# Reading an antibody interface with HI_0400, mutant by mutant

The target was UPF0381 protein HI_0400 from Haemophilus influenzae.

Target sequence: MTVKCKAEESLTCSCVDVGTIIDGSDCSVEVHQFYSTEADANAVLERLTKKARNTESDPCEIKSEIVAVENGVQLNASFTFSCQAEAMIFELANR

Starting Fv, numbered sequentially along each chain: VH: QVQLVQSGAEVKKPGASVKVSCKASGYTFTDYLMHWVRQAPGQGLEWMGYILPNYGYPKYNEKFKGKATMTSDTSASTAYMELSSLRSDDTAVYYCARHLDGNIFVLEYWGQGTTVTVSS VL: DIVMTQSPSTLSASVGDRVTITCKASQSVDGELAWYQQKPGKAPKLLISDASTLMSGVPSRFSGSGSGTEFTLTISSLQPDDFATYFCQQNFLFPHTFGQGTKLEIK

The predicted pose of the binder on its target:
């Protein structure tokens, strides 16, 4: 049984548009979003992590930070999937 | 306008295989996952898995791995599900379904269902 | 797997009654719950997404509420067209599971 995406066999992945998202270089989806409080940012990150775990076939690599900014915090997170198909599915899940 | 039209009912013997089709129209086929759900006679609904047609990438409920094989033909806007090594407890109605915009696991449009009957 | 338990399994009610169907999750699913209606011989029809969002074309007598582990579907004034089986579905954690169904019978 094969569960990995092989449709294009591309090394390039597209990012998911979740708030303000910047394209990643591989099978990564980046999230860059302002929140009023760190609690709100953590809640969003937790929800996105759950969605990533629902999408992955192999464990998704998650890198994140919550940075204090004027009047709130900035969530910066990167979700790296094993293939472009999983990244696209994650994008669809977050529209 | 969105329509999912499934292939007709099938009667099979134990050990055979069946391939159910689901032809989509009224939307861009490659922009959505296609889900499969089964309903045994007098029973509830069980999510079987989905396929992302653009990549031919399936994801299965573990319960159905090895039983179901999900594929698609993007040029025909058609999803397929094949059930192998049929047993009497595979008798059910099988639905294809397209998810809601913004939530890939909530099923907005459903095919009419394909009854698969497995009997000796 | 998250187990979704509906109650009651069967409900008999009269036209005009207010009915409530409960769906309980074995662990929190936040607000990731949908409700479907299924009439005999037909495919399910999506009524409510995200616990409380009513789908276009669904009569306003239907409403959903709840979060976490307990959710309700309410029909404020039962109509003959509402005779059906109702399913909840969590979409929080893979695999996405349905409740066992509640059959609503009109007296």
């Amino acid at each position: 049984m094969t569960v990995k995406c092989k449709a294009e066999e591309s090394l390039t992945c597209s990012c998911v548009d979740v708030g303000t998202i910047i394209d990643g270089s591989d099978c990564s989806v980046e999230v860059h979003q302002f929140y009023s409080t760190e609690a709100d940012a953590n809640a969003v990150l937790e929800r996105l992590t759950k969605k990533a775990r629902n999408t992955e076939s192999d464990p998704c690599e998650i890198k994140s930070e919550i940075v204090a900014v004027e009047n709130g915090v900035q969530l910066n997170a990167s979700f790296t999937f094993s293939c472009q198909a999983e990244a696209m599915i994650f994008e669809l899940a977050n529209r | 306008q969105v329509q999912l039209v499934q292939s007709g009912a099938e009667v099979k013997k134990p050990g055979a295989s069946v391939k159910v089709s689901c032809k989509a129209s009224g939307y861009t086929f490659t922009d959505y996952l296609m889900h499969w759900v089964r309903q045994a006679p007098g029973q509830g609904l069980e999510w079987m898995g989905y396929i992302l047609p653009n990549y031919g990438y399936p994801k299965y409920n573990e319960k159905f791995k090895g039983k179901a094989t999900m594929t698609s033909d993007t040029s025909a806007s058609t999803a397929y599900m094949e059930l192998s090594s049929l047993r009497s407890d595979d008798t059910a109605v099988y639905y294809c379904a397209r998810h809601l915009d913004g939530n890939i696991f909530v099923l907005e449009y459903w095919g009419q269902g394909t009854t698969v009957t497995v009997s000796s | 797997d998250i187990v979704m338990t509906q109650s009651p399994s069967t409900l008999s009610a009269s036209v005009g009654d207010r009915v409530t169907i409960t769906c309980k999750a074995s662990q929190s699913v936040d607000g990731e719950l949908a409700w479907y209606q299924q009439k005999p011989g037909k495919a399910p029809k999506l009524l409510i997404s995200d616990a409380s969002t009513l789908m276009s074309g669904v009569p306003s007598r239907f409403s959903g509420s709840g979060s976490g582990t307990e959710f309700t579907l309410t029909i404020s004034s039962l109509q003959p067209d509402d005779f059906a089986t109702y399913f909840c579905q969590q979409n929080f954690l893979f695999p996405h599971t349905f409740g066992q169904g509640t059959k609503l019978e009109i007296k």

Nothing was measured in a lab: every structure and outcome here was a computed prediction.

## The heavy-chain loops and CDR-L3

Under VH L33W and G102A with VL F92D and L93Q, predicted affinity moved sharply downward. In the parent, meaning the best design so far, VH L33 rested on target I89 and VL F92 on target K50. The mutant had no reliable pose, so no single mutation could be blamed.

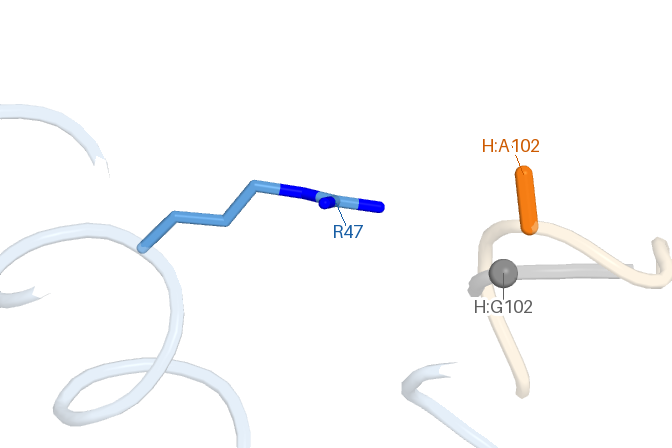
VH G102A near target R47, with the parent overlaid on the new pose (old side chain gray, new orange, target residues blue). Throughout, dashed lines are the polar contacts of just the one model drawn; the text counts only contacts that most of the models share.

VH L33V alone seemed to diminish predicted affinity. Leucine had packed against target I89, whereas valine only grazed I89 and L92 in a shifted pose. Being one carbon shorter, it probably reached this hydrophobic patch less well.

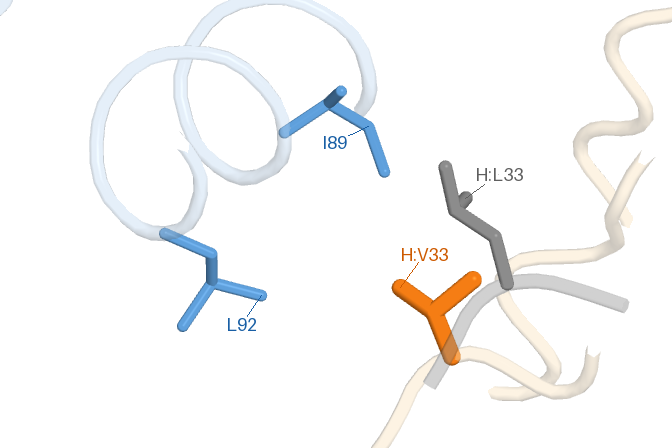
VH L33V beside target I89 and L92.

The modelled affinity of VH K59S, set against the parent, came out behind. Lysine had hydrogen-bonded to the backbone of target T55 and E56, apparently beyond serine's reach. The pose moved, VL F94 let go of target N54, and new contacts elsewhere did not compensate.

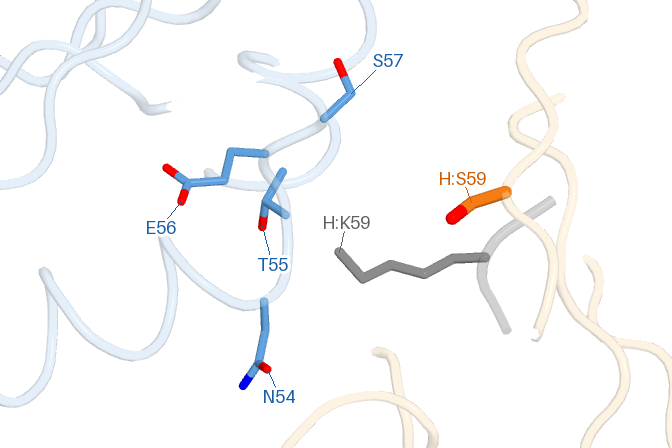
VH K59S with target N54, T55, E56 and S57.

Next to the parent, VL L93K was predicted to bind about equally well. Both side chains merely brushed target N54. In a shifted pose, VH L33 and Y55 gained contacts while VL F94 lost its own, possibly an even trade. The mutation was not kept.

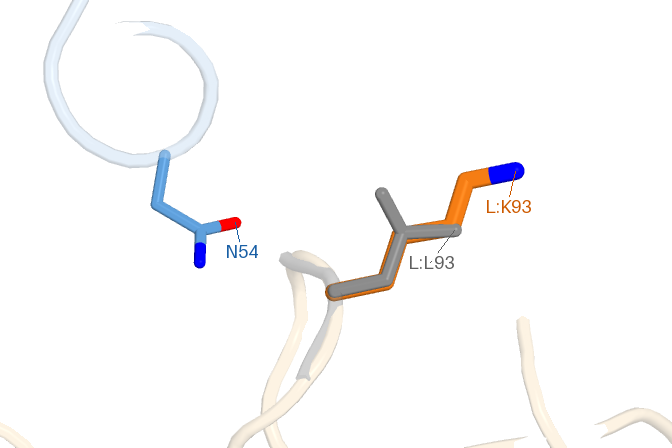
VL L93K beside target N54, with the parent overlaid on the new pose.

## CDR-H2, CDR-H3 and the helix around target I89

The mutant carrying VH L52D and G56S with VL L93K showed far poorer predicted binding. VH L52 had nestled against target A85, M88 and I89. Burying a carboxylate there would be costly, making L52D my suspect, but it was not isolated and the pose was uncertain.

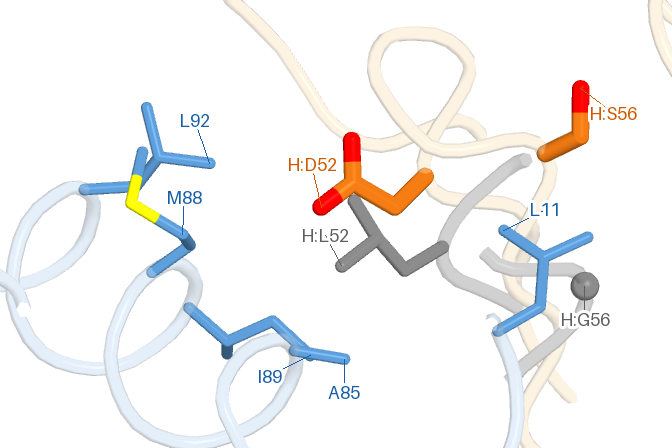
VH L52D and G56S with target L11, A85, M88, I89 and L92.

After VH L52G, Y55S, Y57E and F105N, computed binding appeared greatly reduced. VH L52, Y55 and Y57 had covered much of the target helix from Q84 to I89, while VH F105 lay against target N54. Removing so much packing surface plausibly explained the drop, though no trustworthy pose emerged.

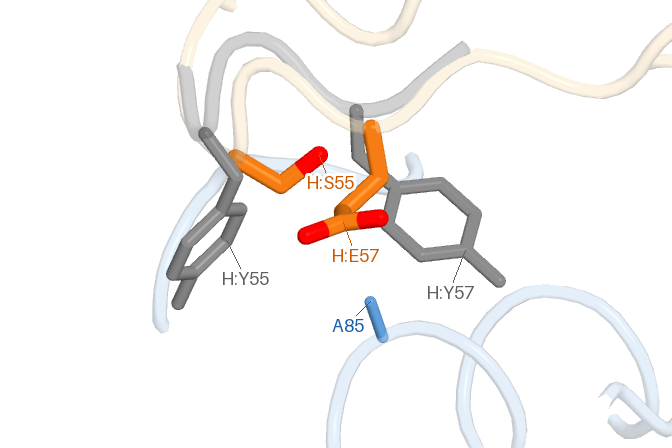
VH Y57E and Y55S near target A85, with the parent overlaid on the new pose.

Under VH Y55V and I104F with VL F92R, expected affinity fell steeply. Valine may have covered target Q84, A85 and M88 poorly, phenylalanine may have crowded target L92 and A93, and arginine may have repelled target K50. Without a dependable pose, these remained guesses.

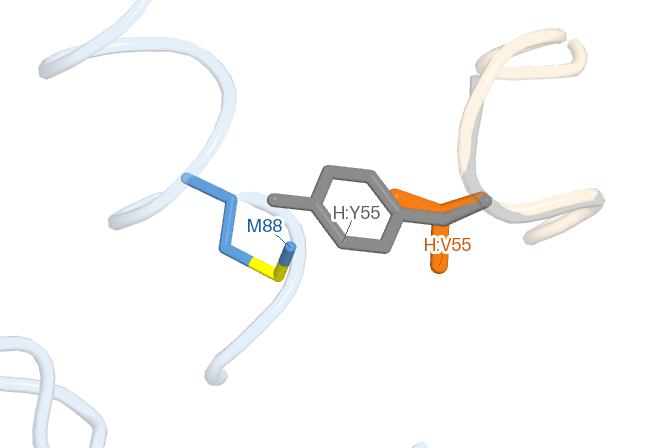
VH Y55V near target M88, with the parent overlaid on the new pose.

VH L33V and Y55F with VL F92Q seemed to lower modelled affinity. VH F55 kept the tyrosine's packing and added target T12. However, VH V33 again only skimmed target I89, and VL Q92 left target K50 while retaining the backbone hydrogen bond to target N54. Since VH L33V had hurt alone, it could have accounted for this loss.

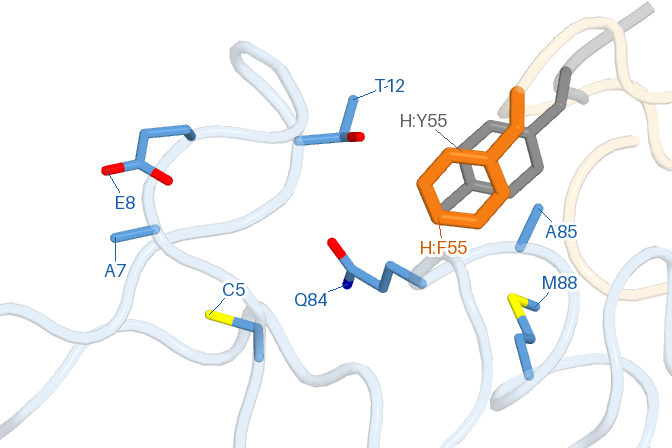
VH Y55F among target residues including T12, Q84, A85 and M88.

With VH G56F, K59N and I104W plus VL N91A, predicted affinity came out far behind the parent's. This mutant removed the lysine that held the target backbone and put a bulky ring where isoleucine had met target L92 and A93. Either could have mattered, but the pose was too uncertain to interpret.

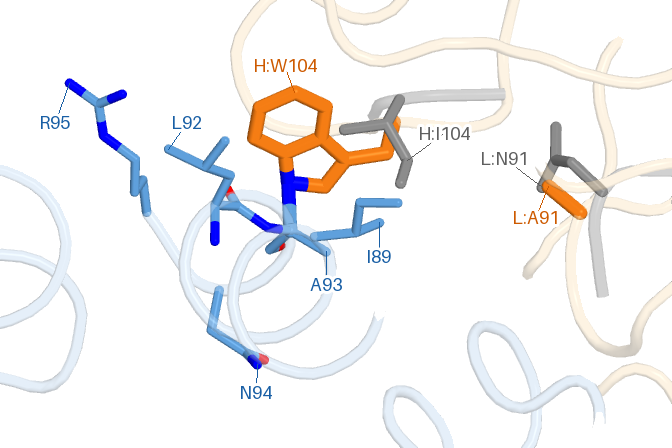
VH I104W and VL N91A with target I89, L92, A93, N94 and R95.

Next to the parent, still the starting design, VH I104V was predicted to bind worse. Valine packed against target L92 and A93 as isoleucine had, so the contacts gave no clear explanation. The pose did shift, perhaps reflecting a looser fit.

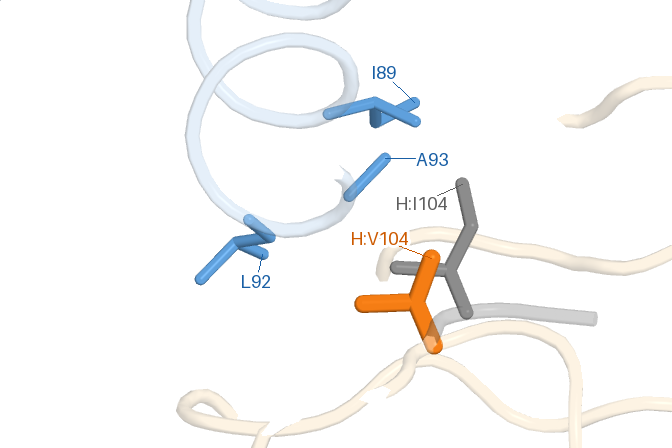
VH I104V against target I89, L92 and A93.

## Around target K50, M88 and R95

The mutant with VH D31Q and D101E plus VL F92D showed better predicted binding and became the parent. VH E101 formed a salt bridge with target R95, where aspartate had made no lasting contact. VL D92 kept the old packing and backbone hydrogen bond and added a salt bridge to target K50, while VH Q31 stayed peripheral. Charge pairing probably helped, although the mutations were not separated and VL F92D had not rescued the first mutant.

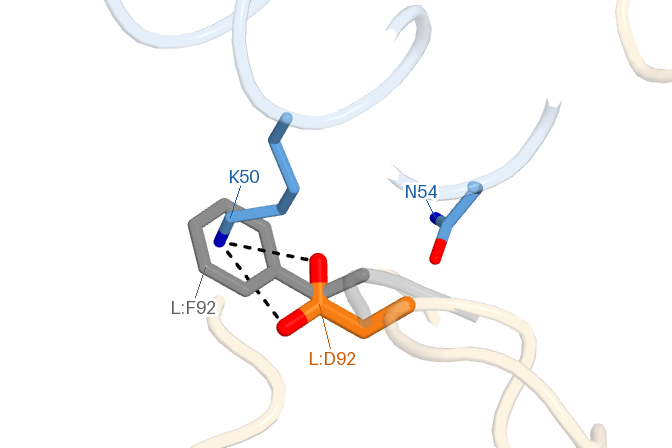
VL F92D with target K50 and N54.

After VH Y55F and E101D with VL V29I and L93S, modelled binding looked slightly reduced. VH F55 packed as before, and VH D101 still paired with target R95, so that bridge did not require glutamate. VL S93 gave up leucine's packing against target K50, and VL F94 lost its hydrogen bond to target N54; either might have contributed.

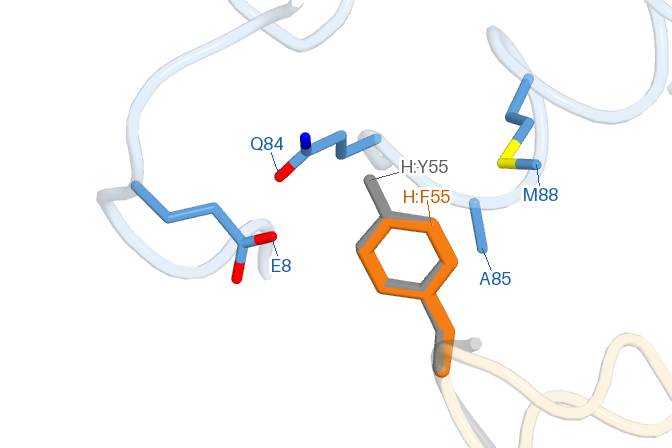
VH Y55F with target E8, Q84, A85 and M88, the parent overlaid on the new pose.

Under VH N54F and G56S with VL E32D and N91D, predicted affinity moved upward, and all four were carried forward. Of these positions, only VH 54 steadily touched the target, lying against its M88 before and after. An aromatic ring plausibly suited methionine better than an amide did, but the other mutations could have acted indirectly. VL F94 also regained packing against target N54, while VL L93 left target K50.

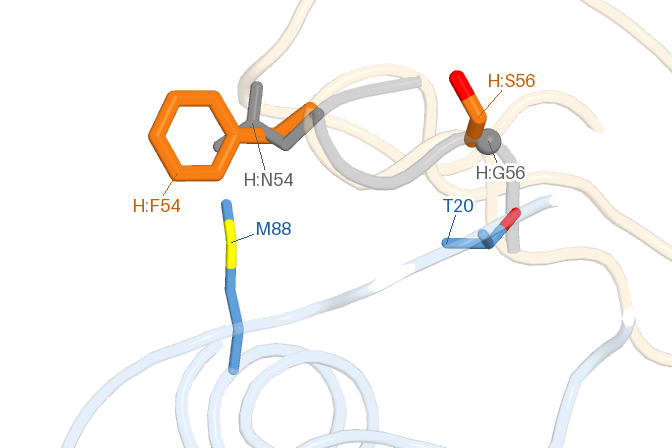
VH N54F and G56S near target T20 and M88, with the parent overlaid on the new pose.

VH Q31Y and P58R with VL F94Y seemed to diminish computed affinity. VH Y31 gained packing against target M88, and VH R58 reached target T12. Yet VH K59 lost its hydrogen bonds to the target backbone, and VL Y94 no longer packed against target N54. The new contacts were apparently worth less than the old.

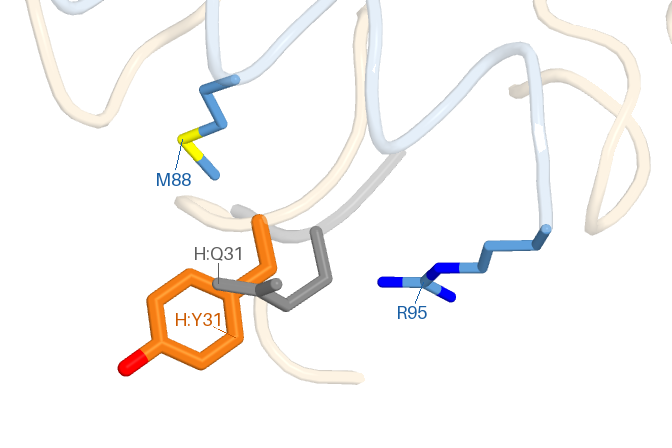
VH Q31Y beside target M88 and R95.

The predicted affinity of VH F54K and F105L with VL L93K came out slightly behind the parent's. VH K54 still lay against target M88 and added a salt bridge to target D23, while the other two positions stayed marginal. The cost may have arisen elsewhere, as VH K59 again lost its hydrogen bonds and VL D92 its packing against target K50.

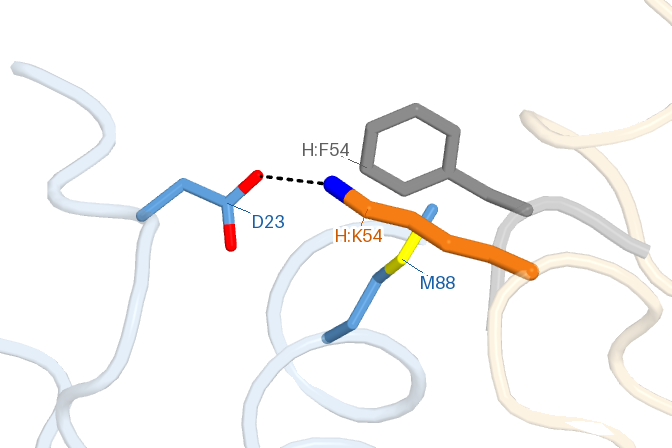
VH F54K with target D23 and M88.

## The light-chain loops and CDR-H2

Next to the parent, VL H96P was expected to bind slightly better, and it was kept. Histidine had only brushed target N54, and proline made no persistent contact. VH L33 gained packing against target L92, as did VL L93 against target K50, so proline may have helped indirectly by constraining CDR-L3.

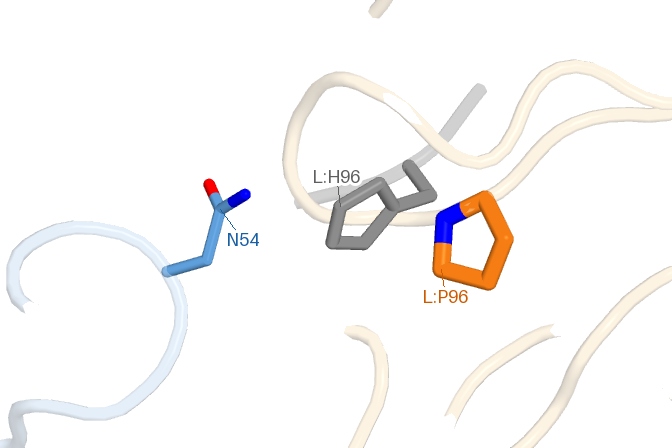
VL H96P near target N54.

The mutant combining VH F54K with VL V29I, M55Q and L93A showed essentially unchanged predicted binding and was not adopted. VH K54 stayed against target M88, presumably through its aliphatic stem, suggesting that a ring was not essential. Packing by VL 93 on target K50 and VH L33 on target L92 disappeared without evident cost. VL 29 and 55 remained out of steady contact.

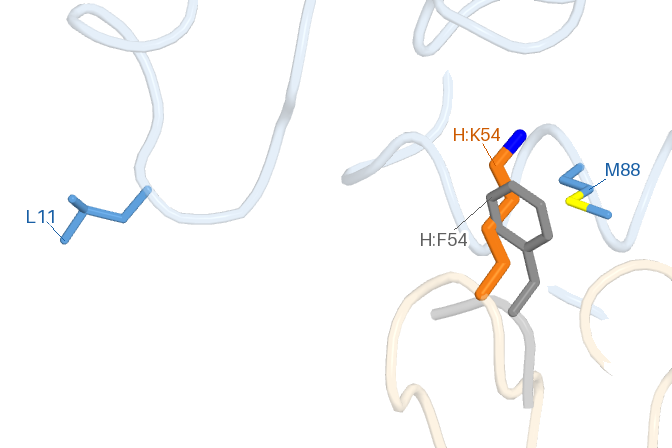
VH F54K beside target L11 and M88.

After VH F54M, Y57I and G102D, predicted binding appeared reduced. VH Y57 had covered target C83, A85, E86 and I89 and hydrogen-bonded to E86, whereas isoleucine retained only A85. VH M54 still met target M88, and VH 102 stayed peripheral, making VH Y57I the likeliest cause, though it was never tested alone.

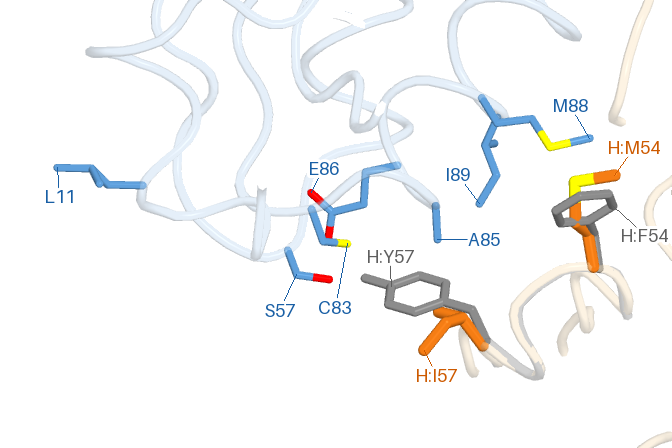
VH Y57I and F54M with target residues including C83, A85, E86, M88 and I89.

## What this target wants

The best design was the mutant that added VL H96P, predicted to bind far better than the start. It carried VH D31Q, N54F, G56S and D101E with VL E32D, N91D, F92D and H96P.

Final Fv: VH: QVQLVQSGAEVKKPGASVKVSCKASGYTFTQYLMHWVRQAPGQGLEWMGYILPFYSYPKYNEKFKGKATMTSDTSASTAYMELSSLRSDDTAVYYCARHLEGNIFVLEYWGQGTTVTVSS VL: DIVMTQSPSTLSASVGDRVTITCKASQSVDGDLAWYQQKPGKAPKLLISDASTLMSGVPSRFSGSGSGTEFTLTISSLQPDDFATYFCQQDDLFPPTFGQGTKLEIK

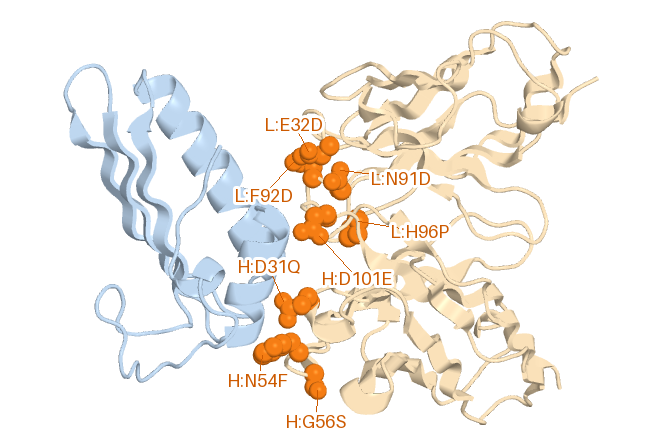
The final complex, with the target pale blue, the binder pale orange and side chains differing from the start as orange spheres.

The predictions favored a close-fitting hydrophobic surface over target A85, M88, I89, L92 and A93: leucines at VH 33 and 52, isoleucine at VH 104, and aromatics at VH 50, 55 and 57, with VH Y57 also hydrogen-bonding to target E86. VH 54 seemed to suit a side chain with enough nonpolar surface to meet target M88.

Around that core, they favored VH K59 reaching the backbone of target T55 and E56, and acidic residues at VL 30 and 92 facing target K50 and at VH 101 facing target R95. The CDR-L3 backbone held target N54, with proline slightly preferred at VL 96 and some latitude at VL 93.

The clearest things to avoid were shorter side chains at VH 33, 59 and 104, each of which lowered predicted affinity alone. Combined mutants also cautioned, less firmly, against charge at VH 52, losing the rings at VH 55 or 57, and bulky aromatics at VH 33 or 104.